The target was a DUF4219 domain-containing protein from Sesamum.

Target sequence: MSSLAKQISVPIFSGQNYDYWAIKMKTYFQSHKLWEIVEEGVTLPEDSSTSSSAEKGKLENKKAKDSEALYYIQTAVADHIFSRISVATSAKEAWNILQKEYQGSAKVRIIKLQTLRSDFEK

Starting nanobody, numbered sequentially along the chain: QLQLVESGGGLVQAGGSMRLSCAASGTDNPDPNGWHRQAPGKQRELVARIIGGAAYYDDSVKGRFTISRDNTKNTVYLQMNSLKVEDTAVYYCAARVLIRSGGWLIIYYYWGQGTQVTVSS

Backbone model:
Amino acid sequence: MSSLAKQISVPIFSGQNYDYWAIKMKTYFQSHKLWEIVEEGVTLPEDSSTSSSAEKGKLENKKAKDSEALYYIQTAVADHIFSRISVATSAKEAWNILQKEYQGSAKVRIIKLQTLRSDFEK
Amino acid sequence: QLQLVESGGGLVQAGGSMRLSCAASGTDNPDPNGWHRQAPGKQRELVARIIGGAAYYDDSVKGRFTISRDNTKNTVYLQMNSLKVEDTAVYYCAARVLIRSGGWLIIYYYWGQGTQVTVSS
Repeated sequence: MSSLAKQISVPIFSGQNYDYWAIKMKTYFQSHKLWEIVEEGVTLPEDSSTSSSAEKGKLENKKAKDSEALYYIQTAVADHIFSRISVATSAKEAWNILQKEYQGSAKVRIIKLQTLRSDFEK
Repeated sequence: QLQLVESGGGLVQAGGSMRLSCAASGTDNPDPNGWHRQAPGKQRELVARIIGGAAYYDDSVKGRFTISRDNTKNTVYLQMNSLKVEDTAVYYCAARVLIRSGGWLIIYYYWGQGTQVTVSS
């Protein structure tokens, strides 16, 4: 027996409307305390043999958050997008691939349209 | 729809051990993945979570509790050692189901009914 606690929906990214998808995914990650690991990643200590039990536990928890976030990014993209990020081994890496490949084209297109509109009005 | 069966709770003396189980069925690809607990007068809090083989633990249970999963049985376990009176609570299995449909990823989160764990001094 079980009870439904909540339901969340995010759009699946298929190559269009990156900014919309990224906002929804970032909002999801923020609400689940996963955004920091996506943005900053996991920093490994230089020598794990000198780490305390508490430091090792914190690193393991960060690795767990990273695995969770990476899974959600992989699941929230269409199959042809997944092939672009399948090489990523961290949430930060997967996120950066998508951001680098898809975010800039919308901004460049908007700036060029605004420039052309300004020239026309003169 | 999703069925969660929690077992293993009960009464135990401080310093003792107990193993909780949560078996999921009734949907394709259920993902039981965690344990939360709620002590009287307190809010429900995360105890442990395991996703993709990586485990997360609350600071209050690190080194004493171990979460594990048997994917062939769709079952998540919580091994609780060195139990303290402060661990007394109702323990809830947490599970989810992910559905890709109509251009959306839909994520359903579920609680089990809970199992009482009482640690006596």

Every structure and binding outcome described here was computed rather than measured.

The first candidate, Trp104Leu+Leu105Thr in CDR3, was a poorer predicted binder than the starting nanobody, which remained the parent sequence. Trp104 had covered target strand residues Ser9, Val10 and Pro11, whereas leucine reached only Pro11. Thr105 kept the backbone hydrogen bond to target Val10 and added one to the Thr75 backbone, but gave up leucine's packing against Val10, Thr75 and Ala76. Reduced nonpolar contact at either position could explain the decline.

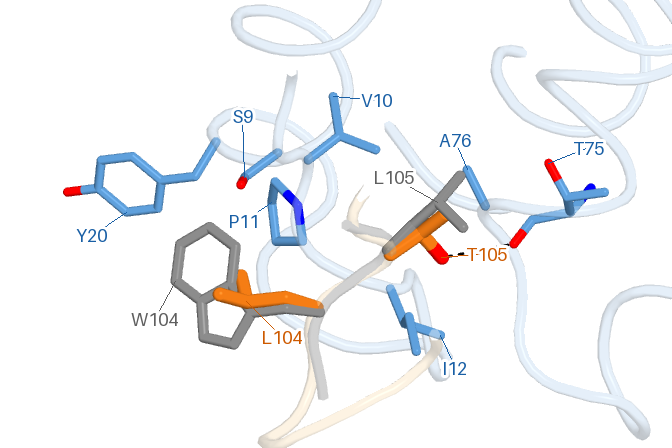
Trp104Leu+Leu105Thr, with old side chains in gray, new ones in orange and target residues, including Val10, Pro11 and Thr75, in blue. These views use one predicted model apiece and draw its polar contacts as dashes; some don't hold up in repeat predictions, and the text doesn't count them.

Ala55Glu in CDR2 left predicted binding about the same and was not kept. Both side chains only grazed target Glu60, Asn61 and Ala64, so the added charge probably had little to act on.

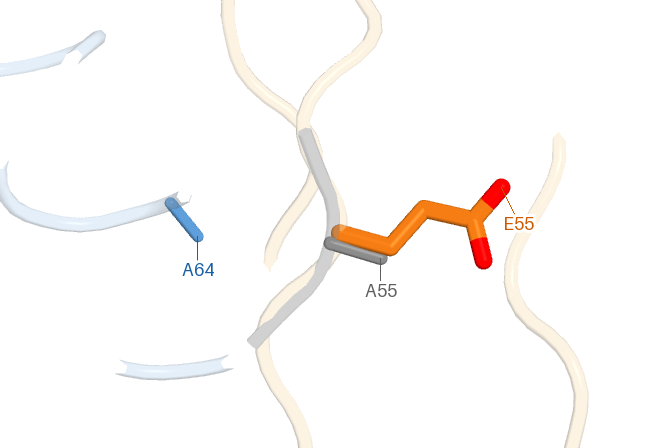
Ala55Glu beside target Ala64.

Tyr56Arg, also in CDR2, gave a comparable predicted binder, and the parent sequence stood. Arginine preserved the packing against target Asn61 and Lys65 and added Ala64, but its positive charge lay near that of Lys65, which may have offset any gain.

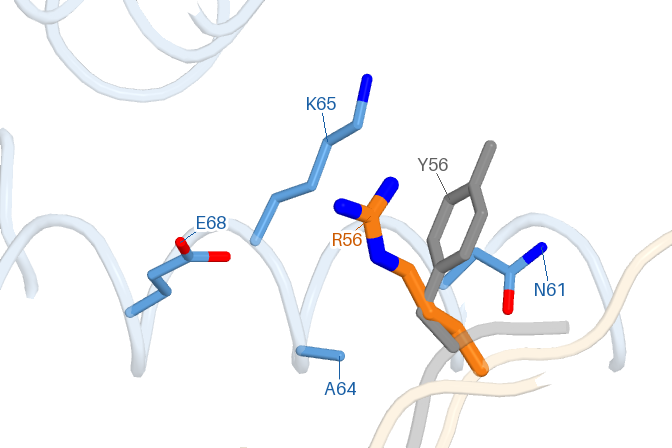
Tyr56Arg with target Asn61, Ala64, Lys65 and Glu68.

Tyr56Ser+Tyr110Val was a poorer predicted binder and was discarded. Ser56 touched target Asn61 but no longer Lys65, while Val110 in CDR3 lost tyrosine's contact with target Leu4. The neighboring binder residue Tyr109 also lost its packing against target Lys6 and its hydrogen bond to Tyr28. Both smaller side chains appeared to leave target surface uncovered.

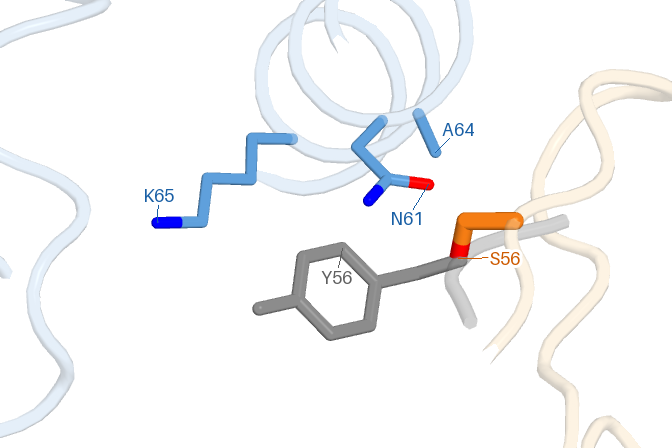
Tyr56Ser with target Asn61, Ala64 and Lys65.

Leu105Ile+Tyr110Trp produced a far poorer predicted binder and was also dropped. Ile105 retained the backbone bond to target Val10 but stopped packing against it, and binder Tyr108 lost contact with target Gln7. Trp110 rested on target Leu4 as tyrosine had. A side chain branched close to the backbone may fit position 105 badly, although these modest changes did not fully explain so large a decline.

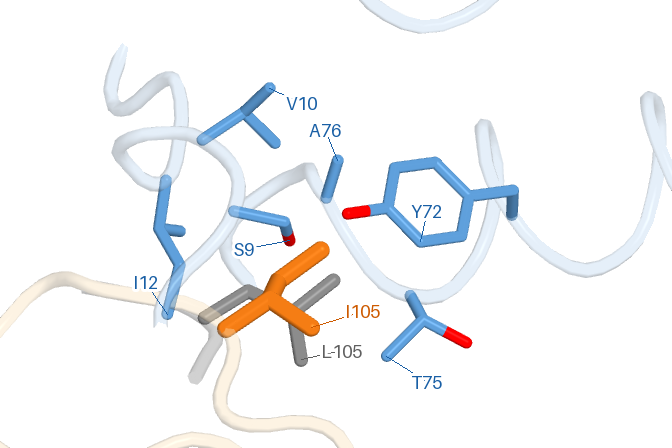
Leu105Ile among target Val10, Tyr72, Thr75 and Ala76.

Tyr56Arg+Ile107Phe was a better predicted binder and became the parent sequence. In CDR3, Ile107 had packed against target Tyr28 and Tyr72; phenylalanine kept both and also reached Ile8 and Val10, bridging the target's strand and helices. Arg56 now formed a salt bridge with target Glu68, as did binder Asp58 with target Lys33, while binder Tyr109 lost its contacts with target Lys6. Because Tyr56Arg alone had been neutral, the gain probably came from the aromatic ring filling a hydrophobic site, possibly with help from arginine.

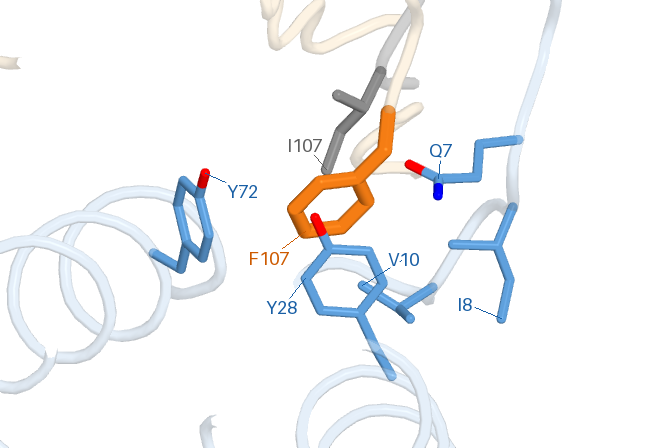
Ile107Phe with target Gln7, Ile8, Val10, Tyr28 and Tyr72.

With Ile99Tyr in CDR3, the nanobody became a far poorer predicted binder, so isoleucine stayed. Neither residue made steady contact with the target. Elsewhere, binder Leu98 lost target Tyr71 and the salt bridge from binder Asp58 disappeared, while new contacts formed with target Ser2. An altered loop shape was possible, but direct contacts offered no explanation.

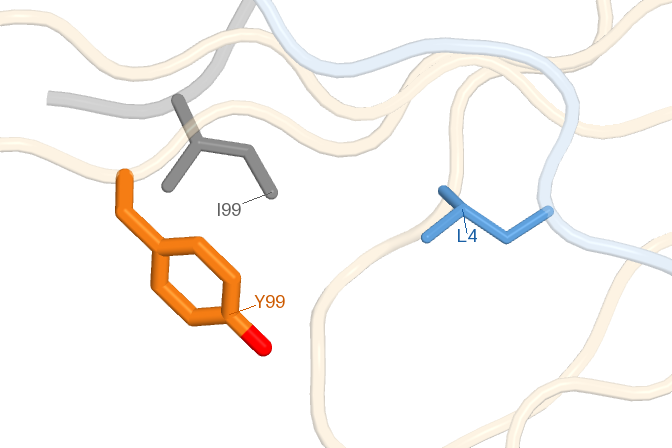
Ile99Tyr with target Leu4.

Pro32Val+Ala54Met yielded a better predicted binder, and both replacements were carried forward. In CDR1, Val32 packed against target Tyr72 where proline had made no steady contact. In CDR2, the longer Met54 touched target Lys63 as well as Ala64. Binder Asp31 and Ile51 also engaged target Tyr71, although a few polar contacts were lost elsewhere. Broader coverage of this helix plausibly helped, but neither replacement could be credited alone.

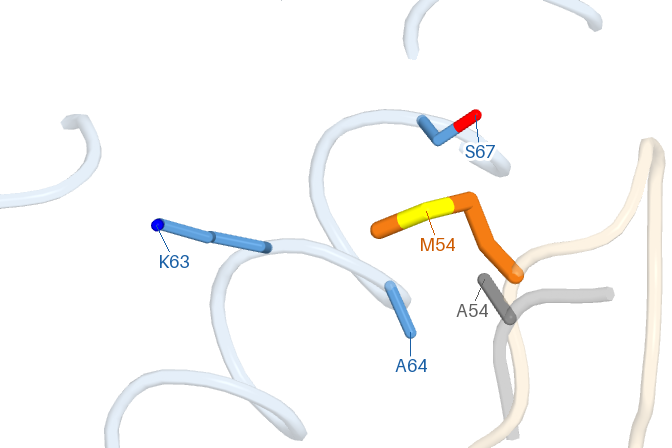
Ala54Met with target Lys63, Ala64 and Ser67.

Tyr108Glu in CDR3 was a far poorer predicted binder than the new parent sequence and was rejected. Tyrosine had lain against target Leu4 and Gln7, whereas glutamate found no steady partner. Binder Asp31 and Val32 also lost their contacts with target Tyr71 and Tyr72, suggesting that exchanging the ring for a shorter acidic group disturbed the wider pose.

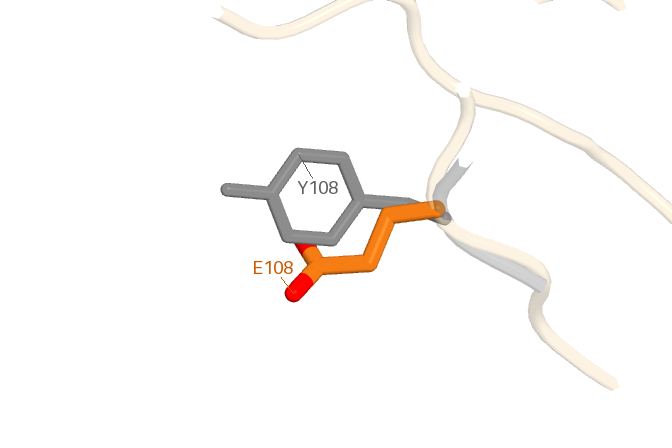
Tyr108Glu, with the old binder laid onto the new pose and no target residue close enough to draw.

Arg100Ser+Leu105Lys also gave a far poorer predicted binder and was set aside. In the parent sequence, CDR3 residue Arg100 packed against target Ile12 and Thr75, hydrogen-bonded to the Val77 backbone and formed a salt bridge with Asp79. The candidate could not be placed reliably on the target, so its contacts were unknown. Serine presumably lacked the necessary reach and charge, while lysine would have brought a charge into the largely nonpolar site of Leu105.

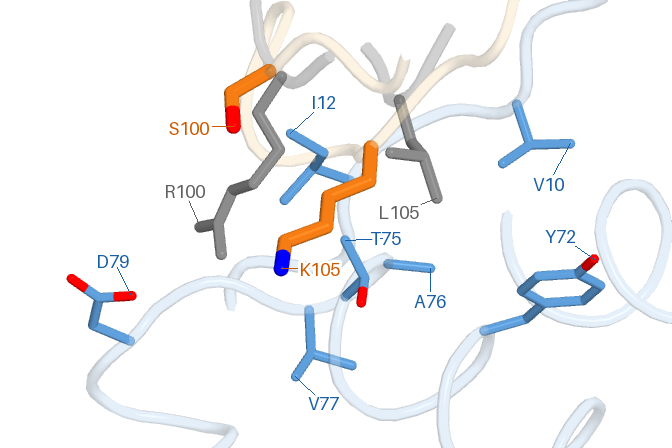
Arg100Ser+Leu105Lys laid onto the earlier design's pose, with target Val10, Ile12, Thr75 and Asp79.

Met54Ala+Phe107Ile, which restored two starting residues, made a far poorer predicted binder, and the parent sequence was retained. Ala54 lost target Lys63, and Ile107 no longer packed against target Ile8 and Val10. The contacts of binder Asp31 and Val32 with the target helix vanished too. This supported the value of the larger side chains without separating their contributions.

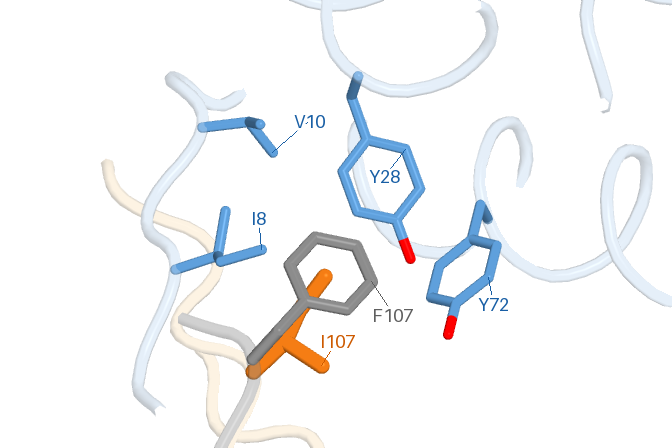
Phe107Ile with target Ile8, Val10, Tyr28 and Tyr72.

Arg100Met was a poorer predicted binder and was not adopted. Methionine still touched target Ile12 but lost the Thr75 packing, the Val77 hydrogen bond and the Asp79 salt bridge. A long nonpolar chain thus seemed an incomplete substitute for arginine, whose charged tip also donates hydrogen bonds.

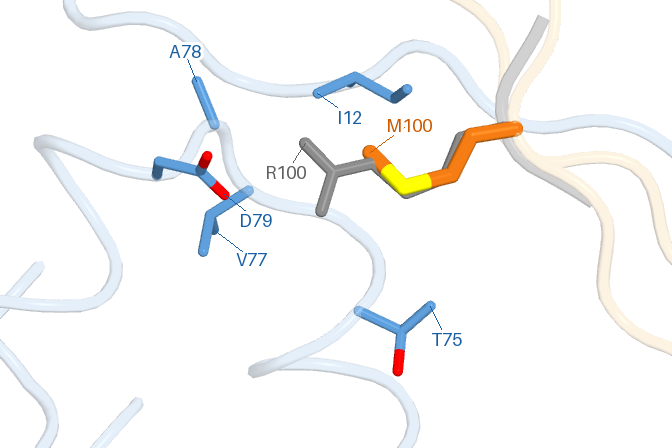
Arg100Met with target Ile12, Thr75, Val77 and Asp79.

Asp28Ser in CDR1 gave a better predicted binder and entered the parent sequence. Neither aspartate nor serine touched the target steadily, and the contacts left the improvement unexplained.

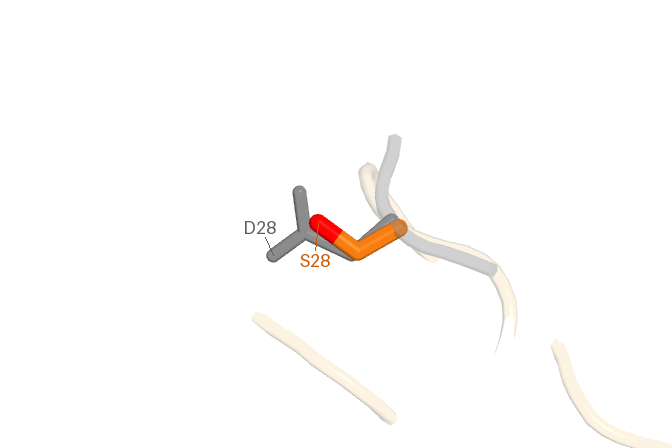
Asp28Ser, with no target residue near enough to be shown.

Met54Leu was neither a better nor a poorer predicted binder, so methionine stayed. In the parent sequence it lay against target Lys63, Ala64 and Ser67, while leucine touched only Ala64. The additional methionine contacts therefore appeared to contribute little.

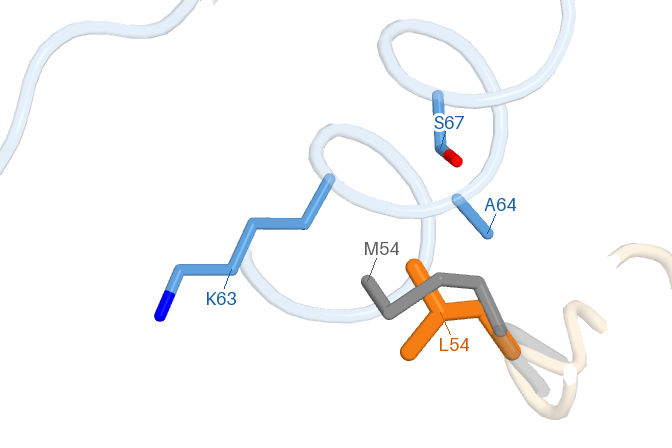
Met54Leu with target Lys63, Ala64 and Ser67.

Phe107Tyr+Tyr109Asn proved a far poorer predicted binder and was discarded. No dependable pose emerged. Tyr109 had packed against target Lys6, Ile8 and His32 and hydrogen-bonded to Tyr28 and His32, a network that the shorter asparagine was unlikely to span. Tyr107 may also have forced a hydroxyl group into the hydrophobic site occupied by phenylalanine.

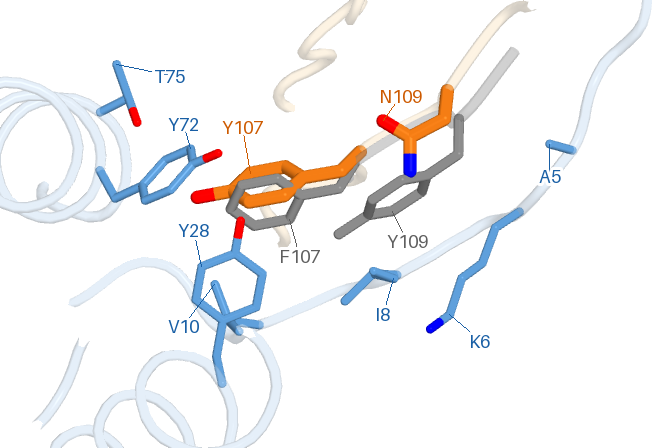
Phe107Tyr+Tyr109Asn with target Lys6, Ile8, Val10, Tyr28 and Tyr72.

Arg56Leu+Tyr108Arg roughly matched the parent sequence as a predicted binder and was not kept. Leu56 touched target Asn61 and Lys65 but lost Ala64 and the Glu68 salt bridge, and binder Val32 lost target Tyr72. Unlike glutamate earlier, Arg108 preserved the packing against target Leu4 and Gln7, and it added a hydrogen bond to Gln7. Position 108 thus seemed to need reach more than a ring, although gains and losses may have cancelled.

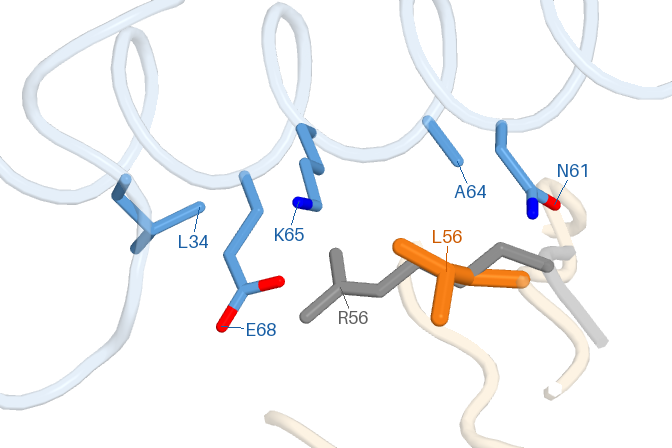
Arg56Leu with target Asn61, Ala64, Lys65 and Glu68.

Arg100Asn+Phe107Leu was a far poorer predicted binder and was rejected. Its position on the target was too uncertain to assign contacts. Uncharged asparagine could not have reproduced the salt bridge to target Asp79, and leucine probably filled less of the space among target Val10, Tyr28 and Tyr72.

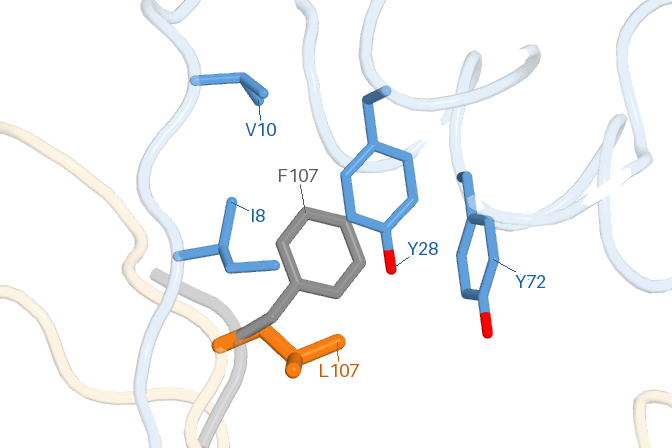
Phe107Leu laid onto the earlier design's pose, with target Ile8, Val10, Tyr28 and Tyr72.

The best design carried Asp28Ser+Pro32Val+Ala54Met+Tyr56Arg+Ile107Phe. It was a far better predicted binder than the starting nanobody, with a confidently modelled interface.

Final sequence: QLQLVESGGGLVQAGGSMRLSCAASGTSNPDVNGWHRQAPGKQRELVARIIGGMARYDDSVKGRFTISRDNTKNTVYLQMNSLKVEDTAVYYCAARVLIRSGGWLIFYYYWGQGTQVTVSS

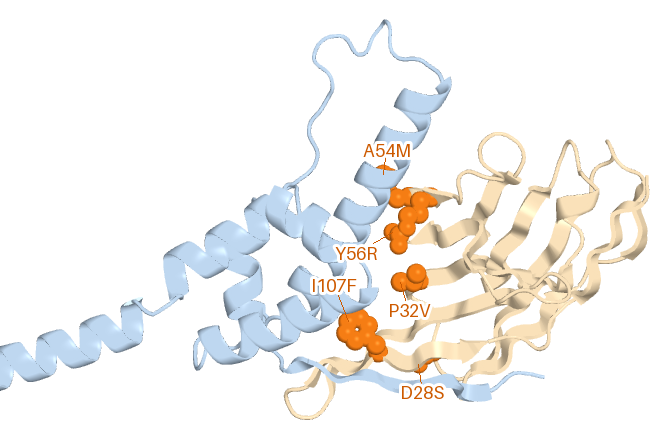
The final complex, with the target in pale blue, the binder in pale orange and side chains that differ from the start as orange spheres.

Overall, the predictions favored a binder whose residues 103 to 111 paired backbone to backbone with the target's N-terminal strand and covered the adjoining surface with large side chains. The preferred residues were phenylalanine at 107 against target Val10, Tyr28 and Tyr72, arginine at 100 facing target Asp79, and a side chain at 108 able to reach target Leu4 and Gln7. Trp104, Leu105, Tyr109 and Tyr110 were also favored, though only on evidence from paired replacements. Along the target helix, binder Val32 and Met54 helped as a pair, and positions 54 to 56 tolerated several chemistries. Outside the direct interface, binder Ser28 and Ile99 were preferred for reasons that remained unclear. The predictions argued against glutamate at 108, tyrosine at 99, removing the charge at 100, and combinations that made the packing residues of CDR3 smaller or more polar.